# Fitting a minibinder to a Methanolinea phosphoesterase

How can a small protein cover a greasy patch while satisfying the charges around it? That was the problem on this phosphoesterase from an unclassified Methanolinea, where phenylalanine, leucine and prolines lay among aspartates, histidines and lysines.

Target sequence: MLLGIMGDSHDHLPNLDKAVHEMNECSVDLILHTGDFISPFTIPALAKCDSRVIGVFGNNDGDRAMLTGKCKESGTVEIQGNFVDFCEGGWRVALLHGHEQKILADLIESGLFDLVVHGHTHKKALFRTGETLVLNPGEICGYLTGDATVATVDMRTKDARFINL

Starting 72-residue minibinder: MTKEEAQAKLDKLSKEQFSKVAVKLFKAVKPWMRNIPDDEWQKHLANYWEDVAEYMVMKYPDSPELEEILNQ

The predicted pose of the binder on its target:
């Protein structure tokens, strides 16, 4: 199973459309969005992904009602609150935006997860703590770092990759 | 201007005209987007124009930037 990982879109439609193209070209099985969409019009763009999109709200996602409404209209994009804990491909996965830094640190150090996916810092990160893989895909928007990226995780090989947009 | 007035003015625009209005507004209210080339921005905004228009009306109906742009 191949995961697509993206986040921190911040209304950058050109890069978001590139991110969707990359995810479809890779034939990812599931997409995780780390939050900070921000505007409801980003949801129709995400709905062009061939796979389901599961997201969380970020600290800048202020119009949660409109975002949720657009997700319902899409049928394929879902924002599941502030934190998602799920099992997929024999992995236990935590998904959160990461702006609550003590919660993120506790999840990473808990040893309960095979993968912790987060955003917020806009900076790519890939490391292990024990058996836990920790991944920040960087930012779709590119505003803060100058690099616009997404990521994939192959759950069979445990290989993670960044893709420049 | 009211949401209804803003929506009515936006509805009269072609997709090309709408895209130019949206780029001007977003670069005024979202200054971090100023480095996106206008033609690239306009192309992508046109693909989602109904959802973008709904957002503009809801979020910025009272903005002097939107009013000035629509009254040109």
């Amino acid at each position: 199973m191949l995961l697509g990982i993206m986040g921190d879109s911040h209304d950058h439609l050109p890069n978001l459309d590139k991110a969707v193209h990359e995810m479809n070209e890779c034939s990812v099985d599931l997409i995780l969005h780390t939050g900070d969409f921000i505007s409801p019009f980003t949801i129709p763009a995400l709905a062009k992904c061939d796979s389901r999109v599961i997201g969380v709200f970020g600290n800048n996602d202020g119009d949660r009602a409109m975002l949720t409404g657009k997700c319902k209209e899409s049928g394929t994009v879902e924002i599941q609150g502030n934190f998602v804990d799920f099992c997929e491909g024999g992995w236990r996965v935590a998904l959160l935006h990461g702006h609550e830094q003590k919660i993120l640190a506790d999840l990473i150090e808990s040893g309960l997860f095979d993968l912790v996916v987060h955003g917020h810092t806009h900076k790519k990160a890939l490391f292990r703590t024990g058996e836990t893989l920790v991944l920040n895909p960087g930012e779709i928007c590119g505003y803060l770092t100058g690099d616009a990226t997404v990521a994939t995780v192959d759950m069979r090989t445990k290989d993670a990759r960044f893709i420049n947009l | 201007m009211t949401k209804e007035e803003a929506q009515a003015k936006l509805d009269k625009l072609s997709k090309e005209q709408f895209s130019k209005v949206a780029v001007k507004l977003f670069k005024a209210v979202k200054p971090w987007m100023r480095n996106i080339p206008d033609d690239e921005w306009q192309k992508h905004l046109a693909n989602y124009w109904e959802d973008v228009a709904e957002y503009m009306v809801m979020k910025y109906p009272d903005s002097p930037e939107l009013e000035e742009i629509l009254n040109q």

All structures and outcomes here came from computation, not from experiment. Each mutant was built on, and compared with, the best design so far, called the reference.

## 1. Position 48

Replacing Y with F at position 48, in the binder's third helix, was predicted to be damaging. Tyrosine had hydrogen-bonded to target D17 and K48. Phenylalanine still rested against P44, A45 and K48, but lost both bonds and the packing with L13 and D17, suggesting that the hydroxyl anchored the ring.

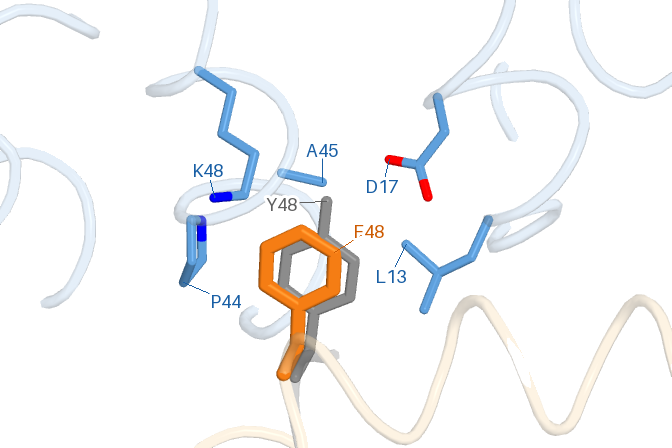
Y (gray) to F (orange) at position 48, with target L13, D17, P44, A45 and K48 in blue. Here and below, any dashes link polar atoms that lie close in one sampled model; the text goes by what most predictions agree on, which may be fewer bonds.

## 2. Position 53

With A to K at position 53, the modelled interface improved, and this mutant became the reference. Neither side chain at this third-helix position touched the target consistently, so contacts did not explain the gain.

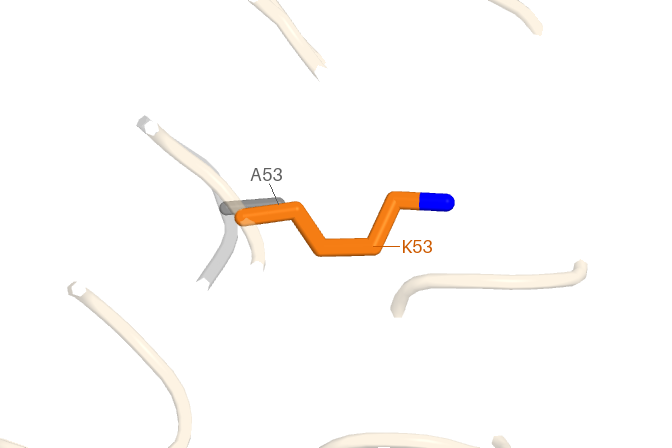
A to K at position 53, with no target residue near enough to draw.

## 3. Position 32

W to Q at position 32 was predicted to be tolerated, leaving the reference unchanged. Both side chains reached target Y143 from the binder's loop, so the large ring seemed dispensable.

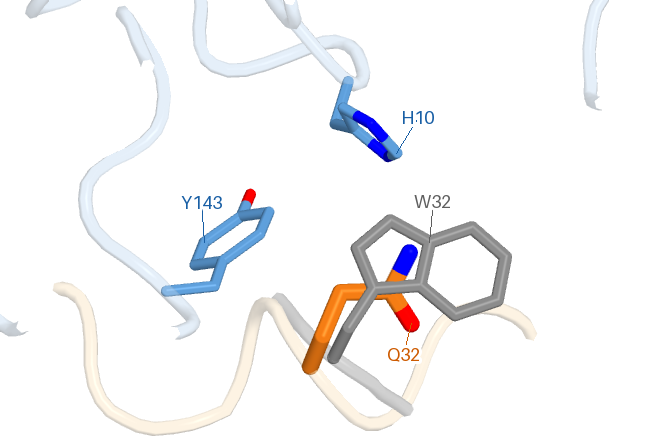
W to Q at position 32, beside target H10 and Y143.

## 4. Positions 30, 36, 40 and 58

This mutant combined K to E at position 30, I to D at 36, E to D at 40 and M to A at 58. By the model, it was far less likely to bind. The original residues had met target D11, H12, P14 and M66, respectively, but the mutant could not be placed reliably. Turning the salt bridge with D11 into a repulsion may have contributed.

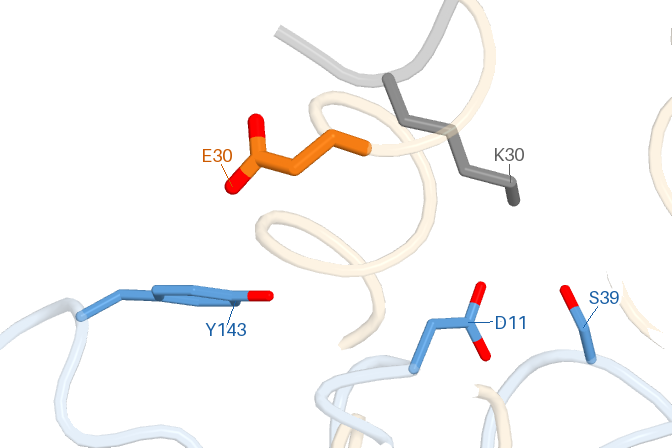
K to E at position 30, overlaid on the reference pose near target D11, S39 and Y143.

## 5. Positions 32, 33, 44 and 47

Next came W to Q at position 32, M to V at 33, H to K at 44 and N to L at 47. The modelled interface improved, and all four were carried forward.

In the loop, glutamine kept touching target Y143 and added a hydrogen bond to H10, while valine only grazed D11, where methionine had packed. On the third helix, lysine preserved histidine's packing and turned its hydrogen bond with target D17 into a salt bridge. Position 47 stayed peripheral, and binder L45 lost contact with target L13. The new polar pairings plausibly helped, though no replacement could be credited alone.

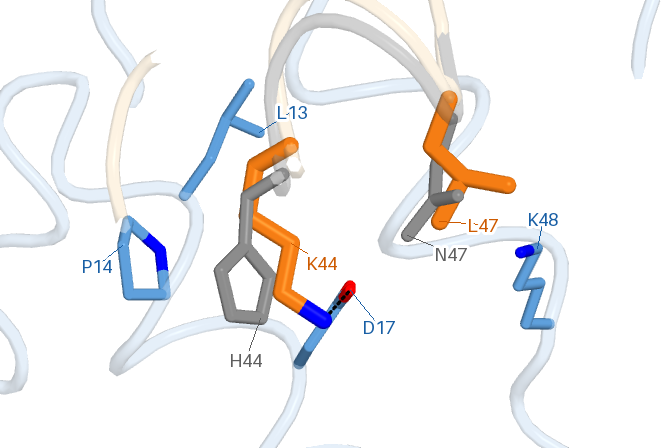
H to K at position 44 and N to L at 47, with target L13, P14, D17 and K48.

## 6. Positions 44, 52, 54 and 58

Together, K to M at position 44, V to M at 52, E to I at 54 and M to I at 58 were predicted to be severely damaging. Much of the third helix's packing survived, but the salt bridges to target D17 and K70 vanished. So did hydrogen bonds from binder Q32 and Y48 to target H10 and K48, respectively. Hydrophobic contact apparently could not cover the combined loss.

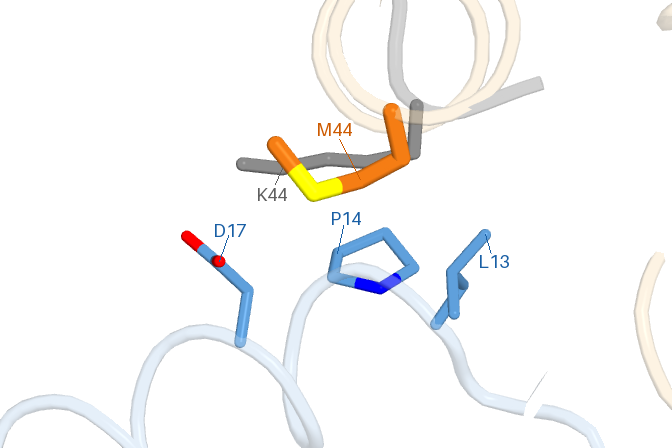
K to M at position 44, against target L13, P14 and D17.

## 7. Position 51

After D to R at position 51, the modelled interface deteriorated sharply. Aspartate had sat against target F41 and P44 while pairing with K70. No dependable arrangement emerged with arginine, probably because a long, positive side chain suited neither the space nor the neighbouring lysine.

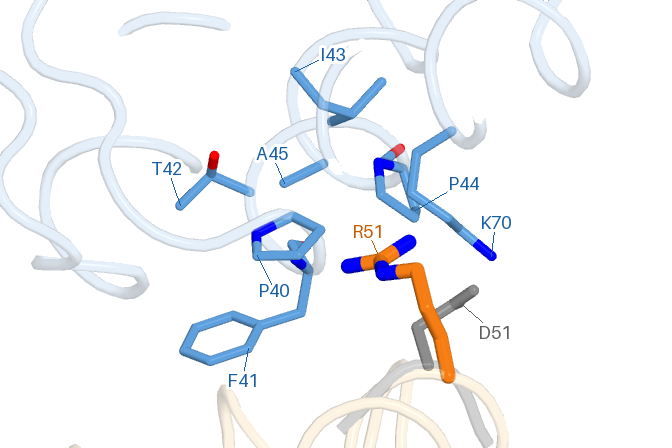
D to R at position 51, overlaid on the reference pose near target F41, P44 and K70.

## 8. Position 30

K to M at position 30 left the design about as likely to bind, by the model, and the reference stood. The loop lysine's salt bridge to target D11 and hydrogen bond to S39 gave way to glancing contact. Other shifts perhaps compensated: binder Q32 moved its hydrogen bond from target H10 to D11, and binder Y55 from target S39 to D63.

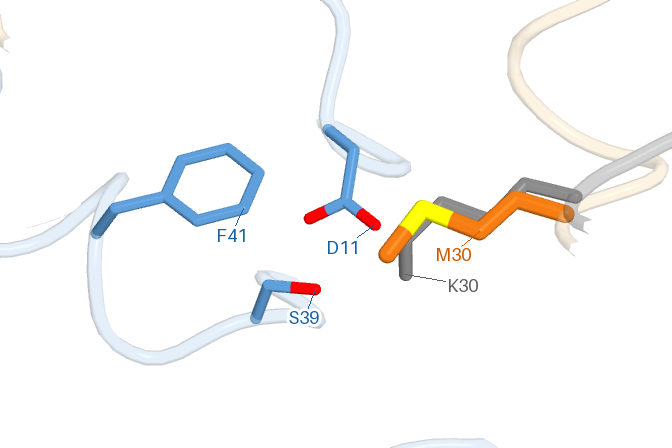
K to M at position 30, near target D11, S39 and F41.

## 9. Positions 30, 34, 36 and 58

K to M at position 30 returned alongside R to K at 34, I to Y at 36 and M to E at 58. The combination was predicted to be advantageous and became the reference.

In the loop, isoleucine had touched target H12 and P14. Tyrosine kept H12, reached Y143 and hydrogen-bonded to the backbone of H10, a plausible source of the gain. Position 34 made no lasting contact, position 58 stayed against target M66, and binder Q32 and W41 formed hydrogen bonds to target D11, which had lost its lysine partner.

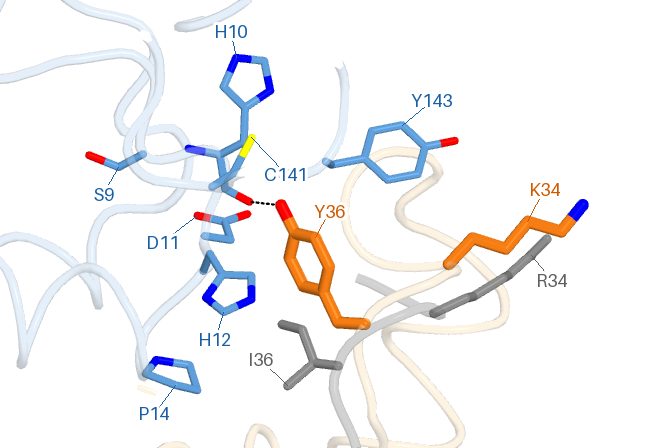
I to Y at position 36 and R to K at 34, with target H10, H12, P14 and Y143.

## 10. Positions 26, 36, 44 and 59

With F to Y at position 26, Y to E at 36, K to E at 44 and K to N at 59, binding became far less likely, by the model. The complex was too uncertain to read contacts from. The lysines had paired with target D17 and D63, and the rings had covered F41, H12 and Y143. Added negative charge near the target's aspartates may have compounded the loss of tyrosine 36 from the binder.

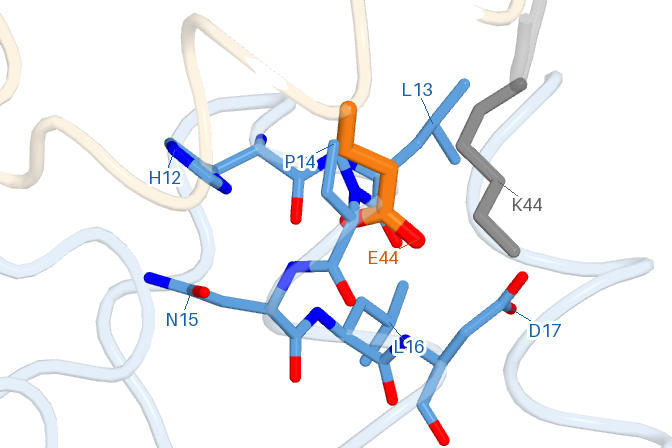
K to E at position 44, overlaid on the reference pose near target L13, P14 and D17.

## 11. Positions 36, 40, 51 and 54

The replacements here were Y to R at position 36, E to D at 40, D to W at 51 and E to S at 54. The modelled interface deteriorated greatly, with no trustworthy placement. Both acidic partners of target K70 were gone, as was the tyrosine that reached target H10, and either loss could have mattered.

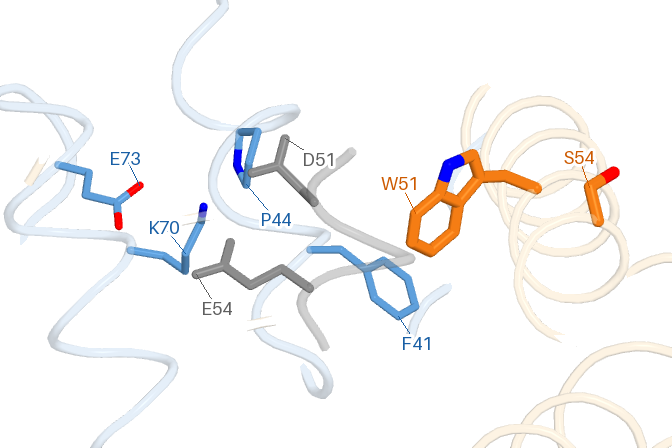
D to W at position 51 and E to S at 54, overlaid on the reference pose near target F41, P44, K70 and E73.

## 12. Positions 36, 45, 47 and 55

Combining Y to N at position 36, L to F at 45, L to I at 47 and Y to K at 55 was predicted to be highly damaging. The binder's position became uncertain. Its Y55 had covered target S39, P40, F41 and M66 and hydrogen-bonded to D63, so removing two well-connected tyrosines was a likely cause.

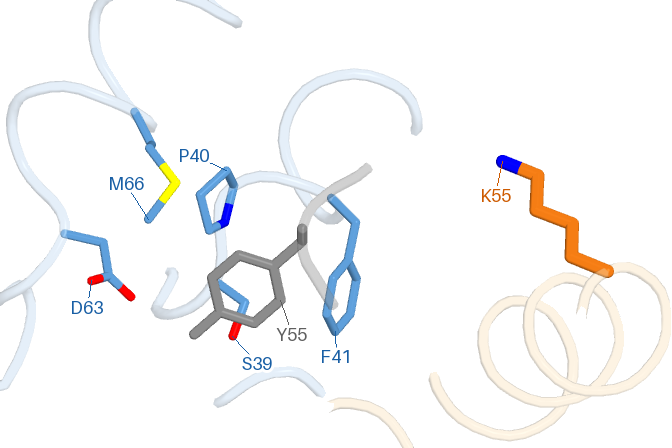
Y to K at position 55, overlaid on the reference pose near target S39, P40, F41, D63 and M66.

## 13. Position 36

Y to T at position 36 made the design much less likely to bind, by the model. Threonine touched target H12 and P14 but, despite its hydroxyl, seemed too short to reach Y143 or the H10 backbone. Binder L45 also came away from target F41.

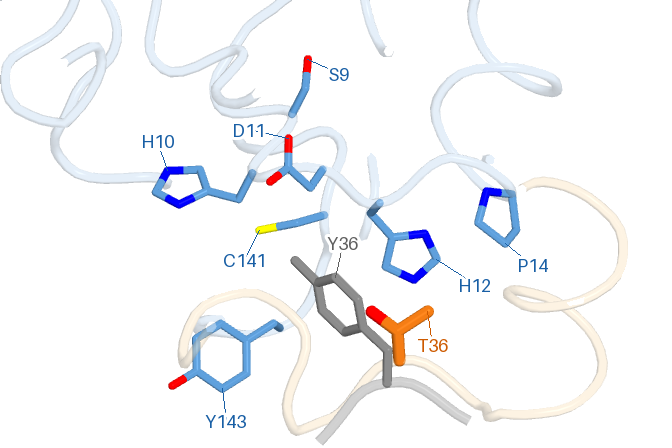
Y to T at position 36, among target H10, H12, P14 and Y143.

## 14. Positions 26, 47, 48 and 55

This mutant carried F to L at position 26, L to Y at 47, Y to W at 48 and Y to F at 55. Its modelled interface deteriorated badly, leaving no reliable geometry. Positions 48 and 55 stayed aromatic but lacked the hydroxyls that had engaged target D17, K48 and D63. That may have hurt, as may losing the ring of binder F26 against target F41.

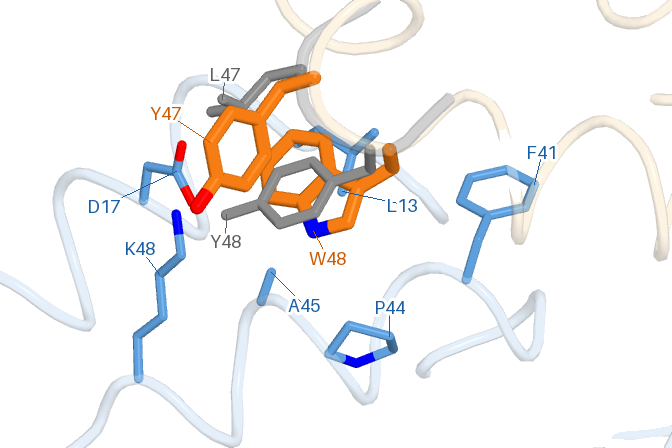
Y to W at position 48 and L to Y at 47, overlaid on the reference pose near target L13, D17, P44 and K48.

## 15. Position 32

Q to L at position 32 was predicted to be very damaging. Glutamine had nestled against target H10 and I38 and hydrogen-bonded to D11, whereas leucine yielded no convincing complex. Tryptophan had served earlier, but the remodelled loop may have needed a hydrogen-bond donor here.

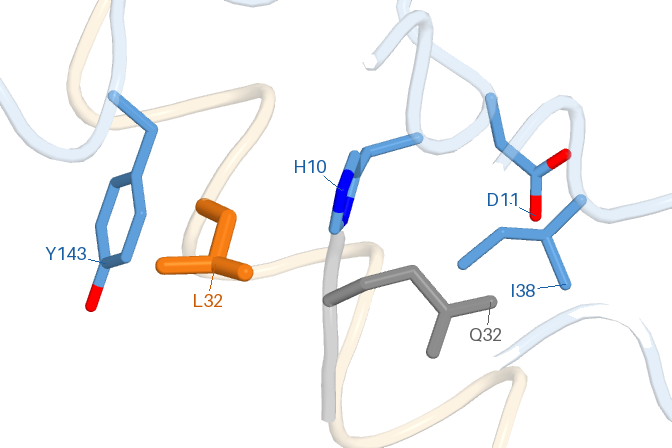
Q to L at position 32, overlaid on the reference pose near target H10, D11, I38 and Y143.

## 16. Position 44

K to A at position 44 left the modelled interface about as good, and the reference kept its lysine. Alanine retained target L13 and P14 but lost D17, suggesting that this salt bridge added little.

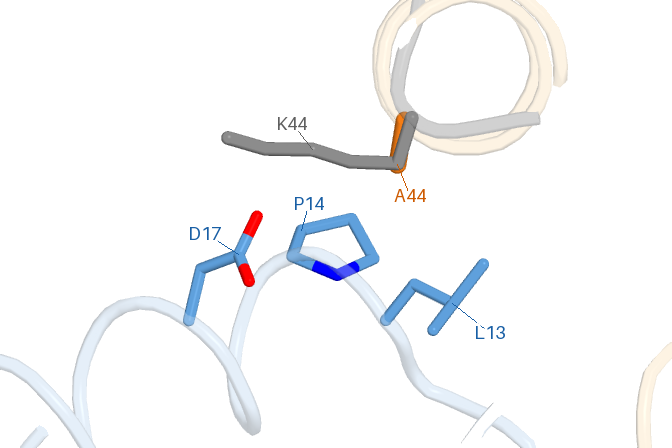
K to A at position 44, beside target L13, P14 and D17.

## 17. Position 45

With L to Q at position 45, the design was far less likely to bind, by the model. Leucine had leaned on target F41 from the third helix, and the mutant found no clear placement. A polar amide was presumably a poor match for that hydrophobic ring.

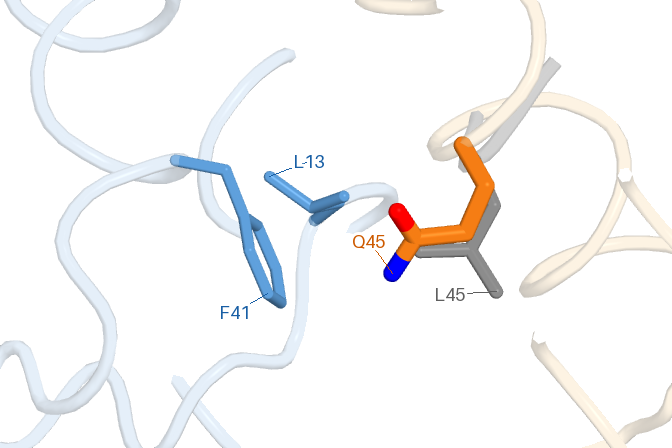
L to Q at position 45, overlaid on the reference pose near target L13 and F41.

## What the target asked of a binder

Mutant 9, which inherited the replacements of mutants 2 and 5, was the best design. By the model, it was far more likely to bind than the start, and its interface was predicted with confidence.

Final sequence: MTKEEAQAKLDKLSKEQFSKVAVKLFKAVMPQVKNYPDDEWQKKLALYWEDVKEYMVEKYPDSPELEEILNQ

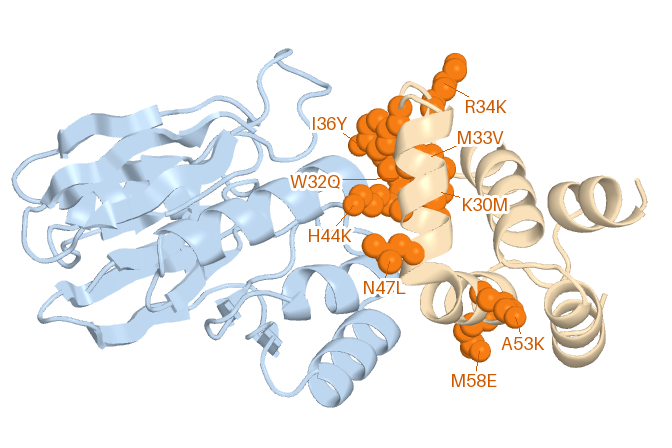
The final complex, with the target pale blue, the binder pale orange and side chains that differ from the start as orange spheres.

The predictions favored a hydrophobic cover for target F41, supplied by binder F26, L45, V52 and Y55. They also favored side chains that both packed and hydrogen-bonded: glutamine at 32 for target D11, tyrosine at 36 for the H10 backbone, and tyrosine at 48 for D17 and K48. A small acid at 51 suited target K70. Binder F26, V52, E54, Y55 and K59 were replaced only in groups, so their individual importance remained uncertain.

Salt bridges from binder positions 30 and 44 appeared expendable. The changes to avoid, by the model, were leucine at 32, a short side chain at 36, a polar amide at 45, loss of the hydroxyl at 48 and a bulky positive residue at 51.